The binder, an antibody Fv, covered an exposed β-strand and the neighbouring loops of a Nudix hydrolase domain-containing protein from Actinomycetes, a surface mixing charged and hydrophobic side chains. Nothing here was measured at the bench: structures and outcomes alike came from prediction.

Target sequence: MKRIAGRVILLHDDSVLLMRGGDPARPEAGEWLFTIGGGCEPGETTAEAARREAFEEAGVRLSVDLGPVVLRREIEFPFNGDVLEQSEEYYLCRVTDTSIDSSGWTDLERASISGVAWWPLDELRATTLPVFPDGLVALVDAALAAG

Starting design: VH: EVKLHQSGAELVNPGASVKISCKAPGYTSGSNLIEWVKQRPGHGLEWIGEIGLLSGRTNYNEKFKDKATFTADTSSNTAYMQLSSLTSDDSAVYYCAKDEIVYWGQGTTVTVSS VL: DIELTQSPSSMYASLGERVTITCKASQDIDKELNWFQQKPGKSPKTLIYHATILMDGVPSRFSGSGSGQDYSLIISSLEFEDMGIYYCLQSFEFPYTFGGGTKLELK

A model of the two together, with the target as the first chain:
Amino acid sequence: MKRIAGRVILLHDDSVLLMRGGDPARPEAGEWLFTIGGGCEPGETTAEAARREAFEEAGVRLSVDLGPVVLRREIEFPFNGDVLEQSEEYYLCRVTDTSIDSSGWTDLERASISGVAWWPLDELRATTLPVFPDGLVALVDAALAAG
Amino acid sequence: EVKLHQSGAELVNPGASVKISCKAPGYTSGSNLIEWVKQRPGHGLEWIGEIGLLSGRTNYNEKFKDKATFTADTSSNTAYMQLSSLTSDDSAVYYCAKDEIVYWGQGTTVTVSS
Amino acid sequence: DIELTQSPSSMYASLGERVTITCKASQDIDKELNWFQQKPGKSPKTLIYHATILMDGVPSRFSGSGSGQDYSLIISSLEFEDMGIYYCLQSFEFPYTFGGGTKLELK
């Protein structure tokens, strides 16, 4: 059962919007930082899922055109008592409004997510929390260098 | 830092089997897919296939489906590849790799005596 | 199967020179391409994944570019430690396939 997911790296200045959370079935596994996003609904593209999830998870409204996919990965991981097999496509979008609204979270999100916040790159380099996707800082550094 | 540790070198007789192990880090988050790769001098590199450490789901290169069998032990984060009916063509260095071949193990040399 | 054609198969370069190695795929692989280096007797070391993302600890003189079918690995200023064989690899579809390698030698 392979899940298809759309994710978005939201960038403002040198900060990235990340969620912090863990597996409610395995609280001893700790927490990690990860991008906005989630599984596609039937008939949904990964860009559409990323747009929908940005609004649901953080209240961020994105344009229809998110630009090109900047990273694809195939993973499997334990979550909420299951093994999730996932194909992921990532987008990177610059935003000007840093307001966050988490009022749209589902019950599962409230059980698994402890926060959503803007993370400066220097804090991401310094943190001991796992940060997903791998190479996030390198992607953001490259985006900042290009202008 | 992802570190993959493979079992040691093997010297085996033709027609025998060998089982190579690949231990991944103890983390269960992130990607948990293990790839297997064959390298033989003069023949380049060949992808043998992959296994999910958690799901046990396998994908084999058709070229190797009758040669290699993958298994996994989720509790130890260890993947295994068994090579059967060994011939001299199976003498090679075998690598495990993780995350669509981004992280590489140290390699296991298999030598099939002639 | 997707074929990857590396060019050149071998080359000589001087310290400080800019080196470009290319990898052409037989179809669009949507940046699902890794570059790795292998030195004699050693295991491979990934330099770049997803065509452009530099691995941690890899010197910034290495970069990757390209899209579609055409990809390049660039060493902006060659160092002594950069000698070895460079390979590309696609992970767009099964079976994953490798380029033939490019042997980089000092003159």

Numbering runs sequentially along each chain. Binder residues are marked HC (heavy chain) or LC (light chain), and unmarked residues are the target's. At the start, the HC loops lay along the strand around Glu74 and Glu76, while the LC met Val70 to Arg72, Asp134, Gly135 and Leu139. Each mutant was built on, and compared with, the incumbent, the best design up to that point.

## Mutant 1

Changing HC glutamate 100 to glutamine and LC tyrosine 49 to tryptophan was predicted to improve binding. In CDR-H3, the glutamate had hydrogen-bonded to the backbone of Glu74 while sitting near its negative charge. Glutamine kept the bond, presumably without the repulsion. At framework position LC 49, tryptophan traded the tyrosine's hydrogen bonds to the Asp134 and Gly135 backbone for packing against both residues and Leu71. Either substitution could have supplied the gain, and both were carried forward.

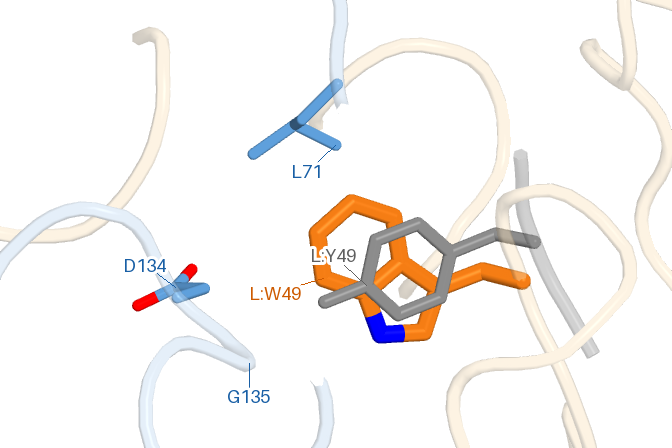
LC tyrosine 49 to tryptophan beside Leu71, Asp134 and Gly135, with the old side chain gray, the new one orange and target residues blue. The close-ups each come from a single predicted structure, whose polar contacts are dashed; some don't hold up in repeat predictions, and the text doesn't count them.

## Mutant 2

With HC serine 29 changed to phenylalanine and HC leucine 33 to tyrosine, the design ranked lower. Both lay in CDR-H1. The phenylalanine reached Trp32, Pro130 and Phe132, where serine had only grazed Phe132. The tyrosine gained Ile75 and a hydrogen bond to Glu85 but gave up leucine's packing on Glu74 and Glu76, perhaps a poor trade.

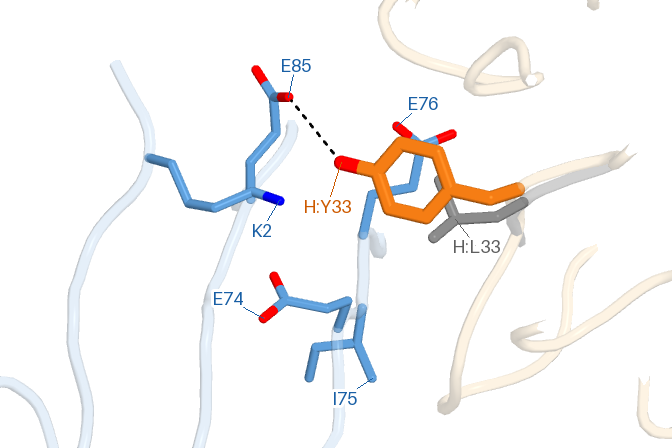
HC leucine 33 to tyrosine, with Glu74, Ile75, Glu76 and Glu85.

## Mutant 3

HC serine 29 to threonine, leucine 33 to isoleucine, arginine 57 to tyrosine and tyrosine 103 to alanine together came out far behind in the prediction. The mutant could not be placed reliably on the target, so its contacts were unreadable. Removing HC Arg57, the CDR-H2 salt-bridge partner of Glu85, was one possible cause.

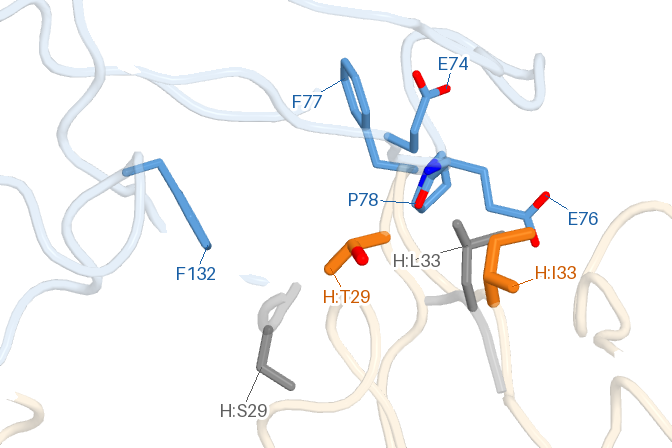
HC leucine 33 to isoleucine and serine 29 to threonine, laid onto the earlier design's pose near Glu74, Glu76 and Phe132.

## Mutant 4

This mutant combined HC glycine 30 to methionine, serine 31 to tyrosine and valine 102 to isoleucine with LC aspartate 30 to tyrosine, and it ranked higher. Where glycine had offered almost nothing, methionine packed against Trp32, Ile75, Phe77 and Phe132. HC Tyr31 gave up the serine's hydrogen bonds to the strand but spanned Arg73, Ile75, Phe132 and Asp134, bonding to the Asp134 backbone. Covering this largely hydrophobic patch plausibly drove the gain. HC Ile102 only brushed Arg73, and LC Tyr30 in CDR-L1 replaced a salt bridge to Arg72 with packing. All four substitutions entered the incumbent.

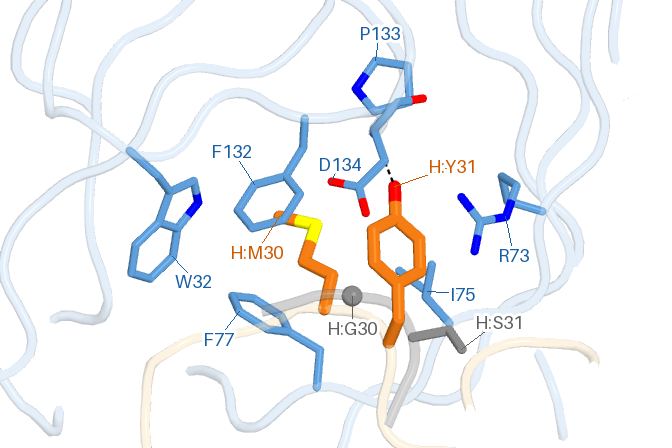
HC serine 31 to tyrosine and glycine 30 to methionine, with Trp32, Arg73, Ile75, Phe77, Phe132 and Asp134.

## Mutant 5

Predicted binding was reduced by HC tyrosine 31 to histidine, HC leucine 54 to tyrosine and LC isoleucine 53 to threonine. Histidine still bonded to the Asp134 backbone but lost Ile75 and Phe132. In CDR-H2, the new tyrosine lost leucine's contact with Phe77, and in CDR-L2, threonine largely withdrew from Ala138 and Leu139. Each shed hydrophobic packing, a likely shared cost.

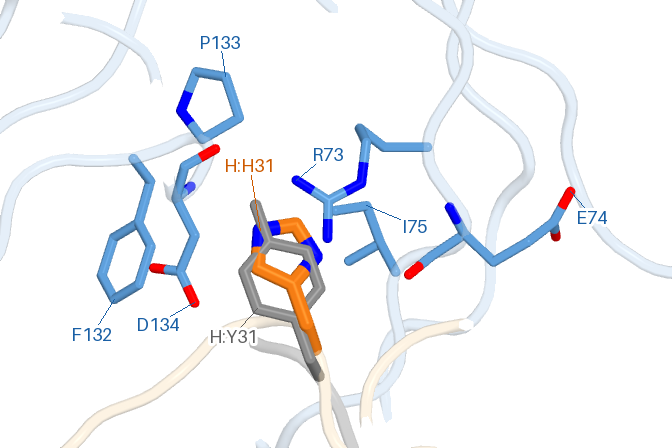
HC tyrosine 31 to histidine, with Arg73, Glu74, Ile75, Phe132 and Asp134.

## Mutant 6

HC threonine 28 to serine, HC leucine 33 to alanine and LC tyrosine 30 to phenylalanine were expected to hurt considerably. HC 28 was marginal before and after, and the phenylalanine still lay against Arg72. The clearest loss was at HC 33, where alanine seemed too short to reach Glu74 and Glu76.

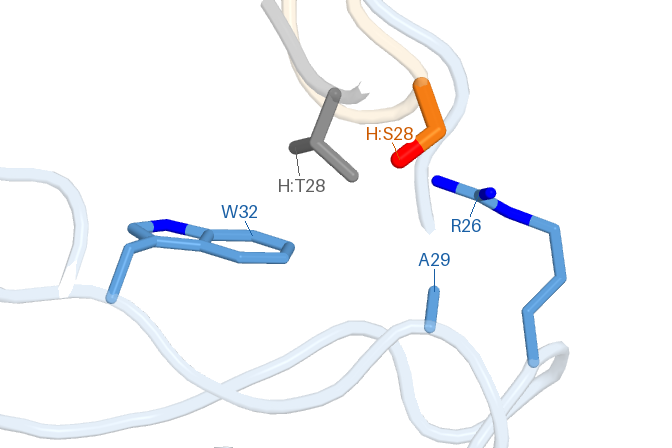
HC threonine 28 to serine, near Arg26, Ala29 and Trp32.

## Mutant 7

HC threonine 28 to asparagine, HC serine 29 to proline and LC methionine 55 to lysine came out ahead in the prediction. Proline packed on Trp32 and Phe132, improving on serine's glancing contacts, and may have stiffened CDR-H1. Nearby, HC Tyr27 gained Ala29 and HC Leu33 gained Ile75, although HC Met30 let go of Trp32. The asparagine stayed peripheral, and LC 55 made no lasting contact in either form. Proline was the likeliest contributor, though never tested alone, and this mutant became the incumbent.

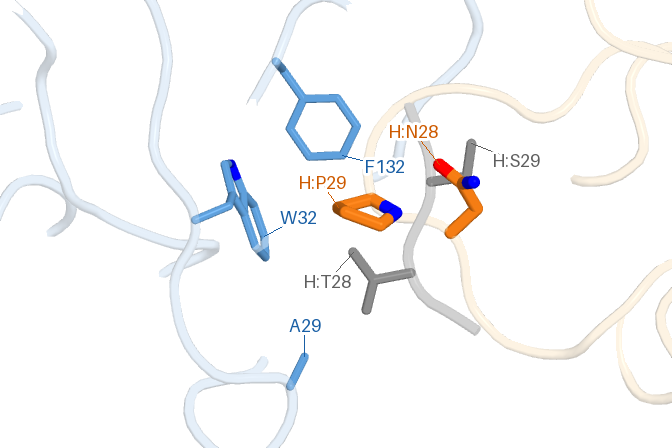
HC serine 29 to proline and threonine 28 to asparagine, with Ala29, Trp32 and Phe132.

## Mutant 8

Substituting HC methionine 30 to tryptophan and tyrosine 31 to phenylalanine ranked far lower. Tryptophan added Trp32 and Ile75 to methionine's contacts. Phenylalanine, lacking the hydroxyl, lost Asp134 and its backbone hydrogen bond, while HC Asp99 now sat near that like charge. Extra hydrophobic contact apparently could not replace the polar anchor, though the bulky tryptophan may itself have cost something.

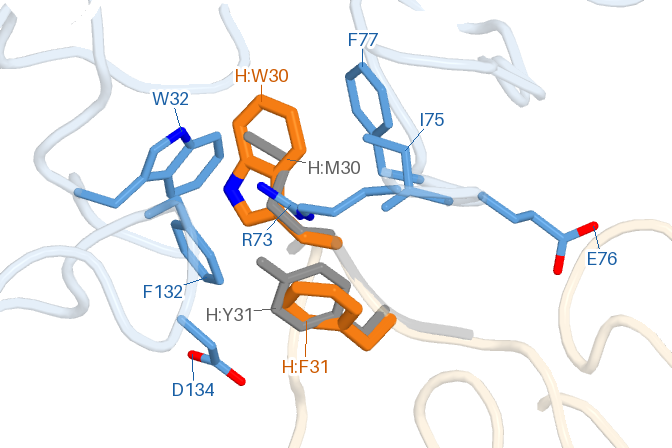
HC tyrosine 31 to phenylalanine and methionine 30 to tryptophan, with Trp32, Ile75, Phe77, Phe132 and Asp134.

## Mutant 9

HC glutamine 100 to asparagine with LC tryptophan 49 to tyrosine was predicted to impair binding severely. The shorter amide retained its hydrogen bonds to Arg73 and the Glu74 backbone. Tyrosine, however, exchanged all the tryptophan's packing on Leu71, Arg73, Asp134 and Gly135 for a bond to the Gly135 backbone, which pointed to LC 49 as the main loss.

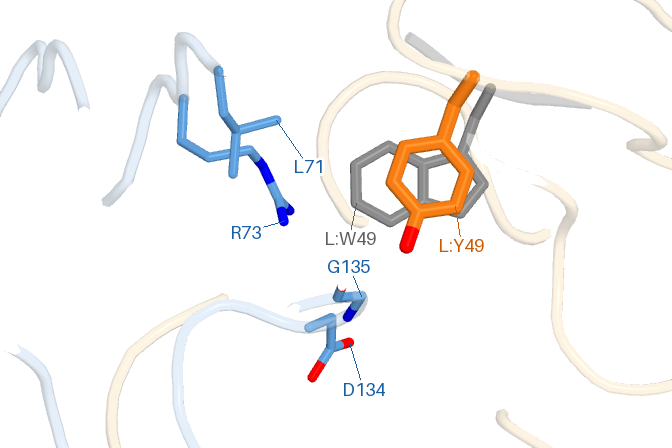
LC tryptophan 49 to tyrosine, with Leu71, Arg73, Asp134 and Gly135.

## Mutant 10

Changing HC tyrosine 27 to arginine, proline 29 to tyrosine and arginine 57 to glutamate, plus LC tyrosine 30 to tryptophan, sharply reduced predicted binding. HC Glu57 turned the salt bridge with Glu85 into a meeting of like charges. HC Arg27 abandoned Arg26, Ala29 and Pro78, and LC Trp30 left Arg72. Only HC Tyr29 preserved its predecessor's contacts, so there were several plausible causes.

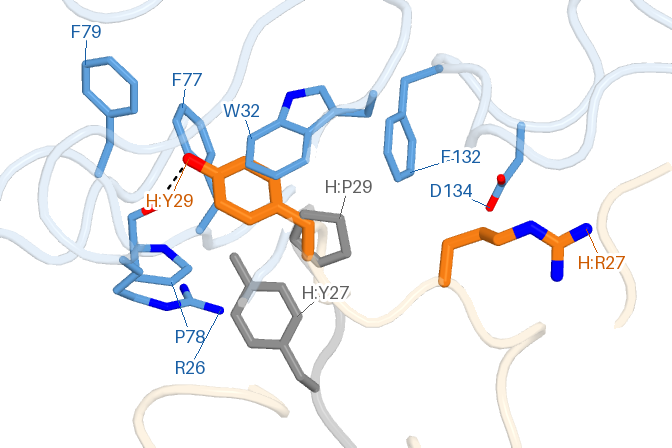
HC proline 29 to tyrosine and tyrosine 27 to arginine, with Arg26, Trp32, Pro78 and Phe132.

## Mutant 11

HC proline 29 to phenylalanine, tyrosine 31 to tryptophan and leucine 53 to phenylalanine, with LC isoleucine 53 to valine, ranked far lower. No dependable binding pose emerged. Enlarging three HC side chains at once may have crowded the interface, but there were no contacts to confirm it.

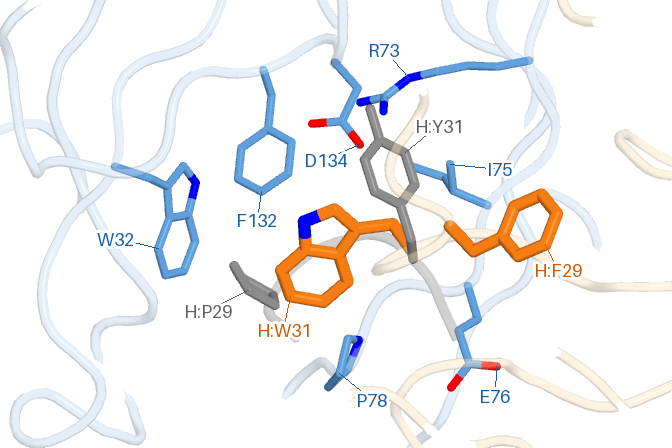
HC tyrosine 31 to tryptophan and proline 29 to phenylalanine, with Trp32, Arg73, Ile75, Phe132 and Asp134.

## Mutant 12

The pair HC leucine 33 to tryptophan and leucine 54 to phenylalanine came out behind in the prediction. Tryptophan kept Glu74 and Glu76 but lost Ile75. Phenylalanine lost Phe77, as tyrosine had at that position, and HC Leu53 lost its backbone hydrogen bond to Glu76. Rings seemed to fit this stretch less well than leucine.

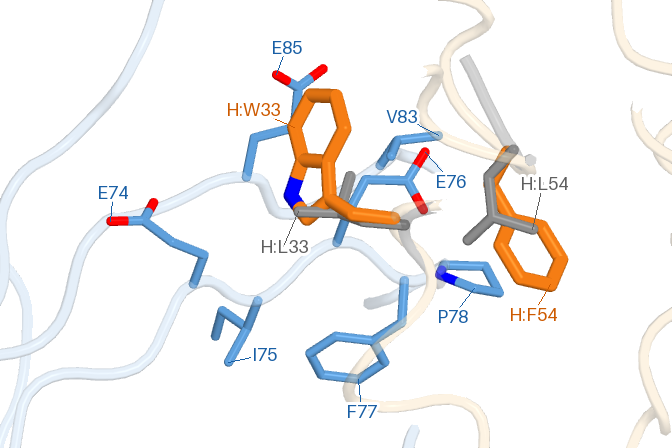
HC leucine 54 to phenylalanine and leucine 33 to tryptophan, along Glu74 to Pro78, Val83 and Glu85.

## Mutant 13

HC tyrosine 31 to aspartate and leucine 33 to phenylalanine were expected to hurt badly. Aspartate kept Ile75 and made a backbone hydrogen bond with Glu76, but lost Arg73, Phe132 and Asp134. A short acid was probably ill suited to a site lined by an aromatic ring and another acid. The phenylalanine also lost Glu74.

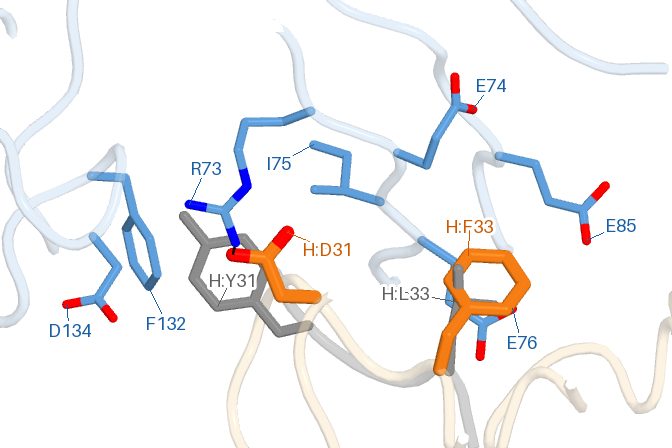
HC tyrosine 31 to aspartate and leucine 33 to phenylalanine, with Arg73 to Glu76, Phe132 and Asp134.

## Mutant 14

With HC proline 29 to threonine, HC leucine 33 to serine and LC tyrosine 30 to lysine, predicted binding was reduced. Threonine no longer packed on Trp32 or Phe132, and HC Tyr27 came away from its partners, consistent with proline having organized the loop. Serine lost the strand altogether, and lysine, positive like Arg72, scarcely met it.

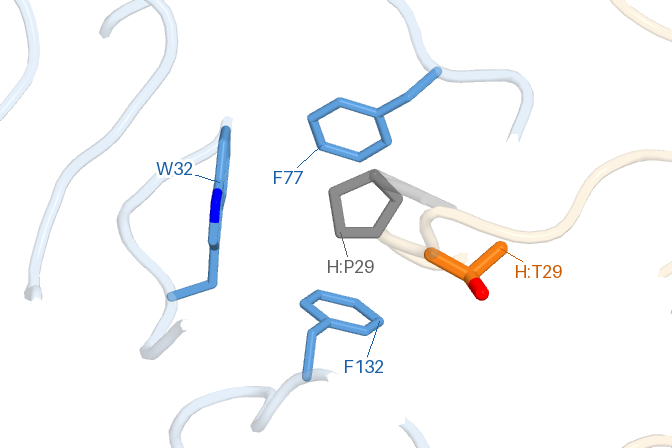
HC proline 29 to threonine, with Trp32, Phe77 and Phe132.

## Mutant 15

HC tyrosine 27 to glycine and LC tryptophan 49 to valine put the design far behind in the prediction. Neither replacement held any stable contact. Losing the rings probably uncovered both the patch around Arg26 and Pro78 and the one between Leu71 and Gly135.

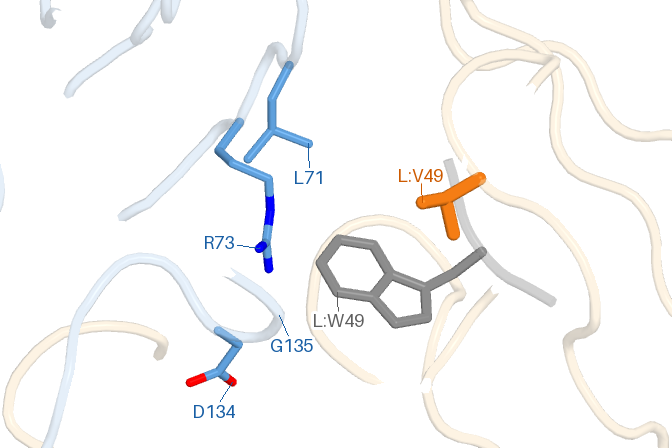
LC tryptophan 49 to valine, with Leu71, Arg73, Asp134 and Gly135.

## Mutant 16

HC tyrosine 27 to leucine, leucine 54 to methionine and arginine 57 to histidine ranked much lower. The new leucine only skimmed Arg26, and methionine, like the aromatics tried at HC 54, missed Phe77. Histidine still hydrogen-bonded to Glu85 but formed no salt bridge. These losses may have added up.

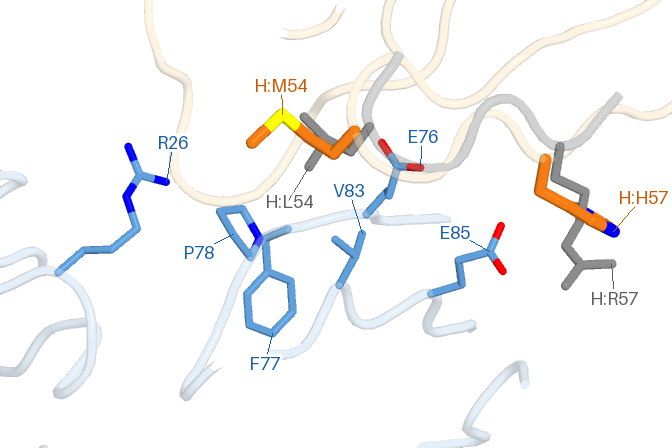
HC leucine 54 to methionine and arginine 57 to histidine, with Glu76, Phe77, Pro78, Val83 and Glu85.

## Mutant 17

HC tyrosine 27 to phenylalanine, tyrosine 31 to arginine and tyrosine 103 to glutamine, with LC tyrosine 30 to phenylalanine, were predicted to impair binding greatly. Both phenylalanines kept the tyrosines' contacts, and HC 103 had been marginal already. HC Arg31 was the likeliest cause, since it lost Phe132 and Asp134 and brought a positive charge close to Arg73.

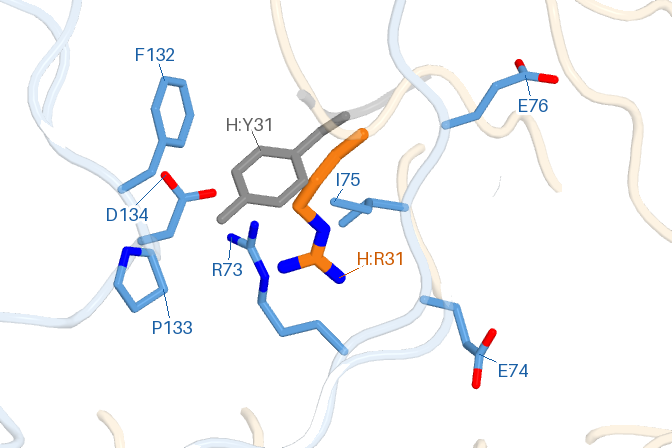
HC tyrosine 31 to arginine, with Arg73, Ile75, Glu76, Phe132 and Asp134.

## The best design and the target's preferences

Mutant 7, which also carried the substitutions of mutants 1 and 4, was the best overall. It ranked far higher than the start, and its interface was predicted with confidence.

Final design: VH: EVKLHQSGAELVNPGASVKISCKAPGYNPMYNLIEWVKQRPGHGLEWIGEIGLLSGRTNYNEKFKDKATFTADTSSNTAYMQLSSLTSDDSAVYYCAKDQIIYWGQGTTVTVSS VL: DIELTQSPSSMYASLGERVTITCKASQDIYKELNWFQQKPGKSPKTLIWHATILKDGVPSRFSGSGSGQDYSLIISSLEFEDMGIYYCLQSFEFPYTFGGGTKLELK

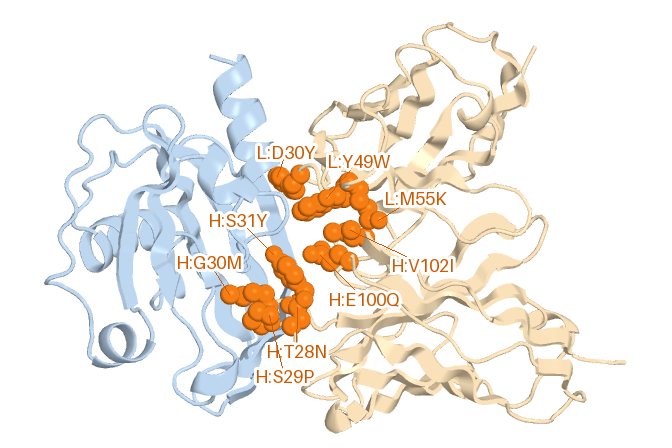
The whole final complex, with the target pale blue, the binder pale orange and side chains that differ from the start as orange spheres.

Because substitutions always came in groups, the preferences at single positions remained inferences. The predictions favored a CDR-H1 that covered the hydrophobic patch, with an aromatic ring at HC 27 against Arg26 and Pro78, proline at HC 29 on Trp32 and Phe132, and methionine at HC 30 on Phe77 and Phe132. Tyrosine at HC 31 alone combined packing on Ile75 and Phe132 with a hydrogen bond to the Asp134 backbone.

Along the strand, they favored leucines at HC 33 and 54, a neutral amide at HC 100 beside Glu74, and arginine at HC 57 opposite Glu85, while HC 32 and 53 to 55 hydrogen-bonded to Glu76. On the LC, they favored tryptophan at 49 between Leu71 and Gly135, tyrosine at 30 against Arg72, and isoleucine at 53 on Leu139.

The changes to avoid, on these predictions, were like charges facing Arg73, Glu74 or Glu85, smaller residues at HC 27 or LC 49, and either rings or very short side chains in place of the leucines along the strand.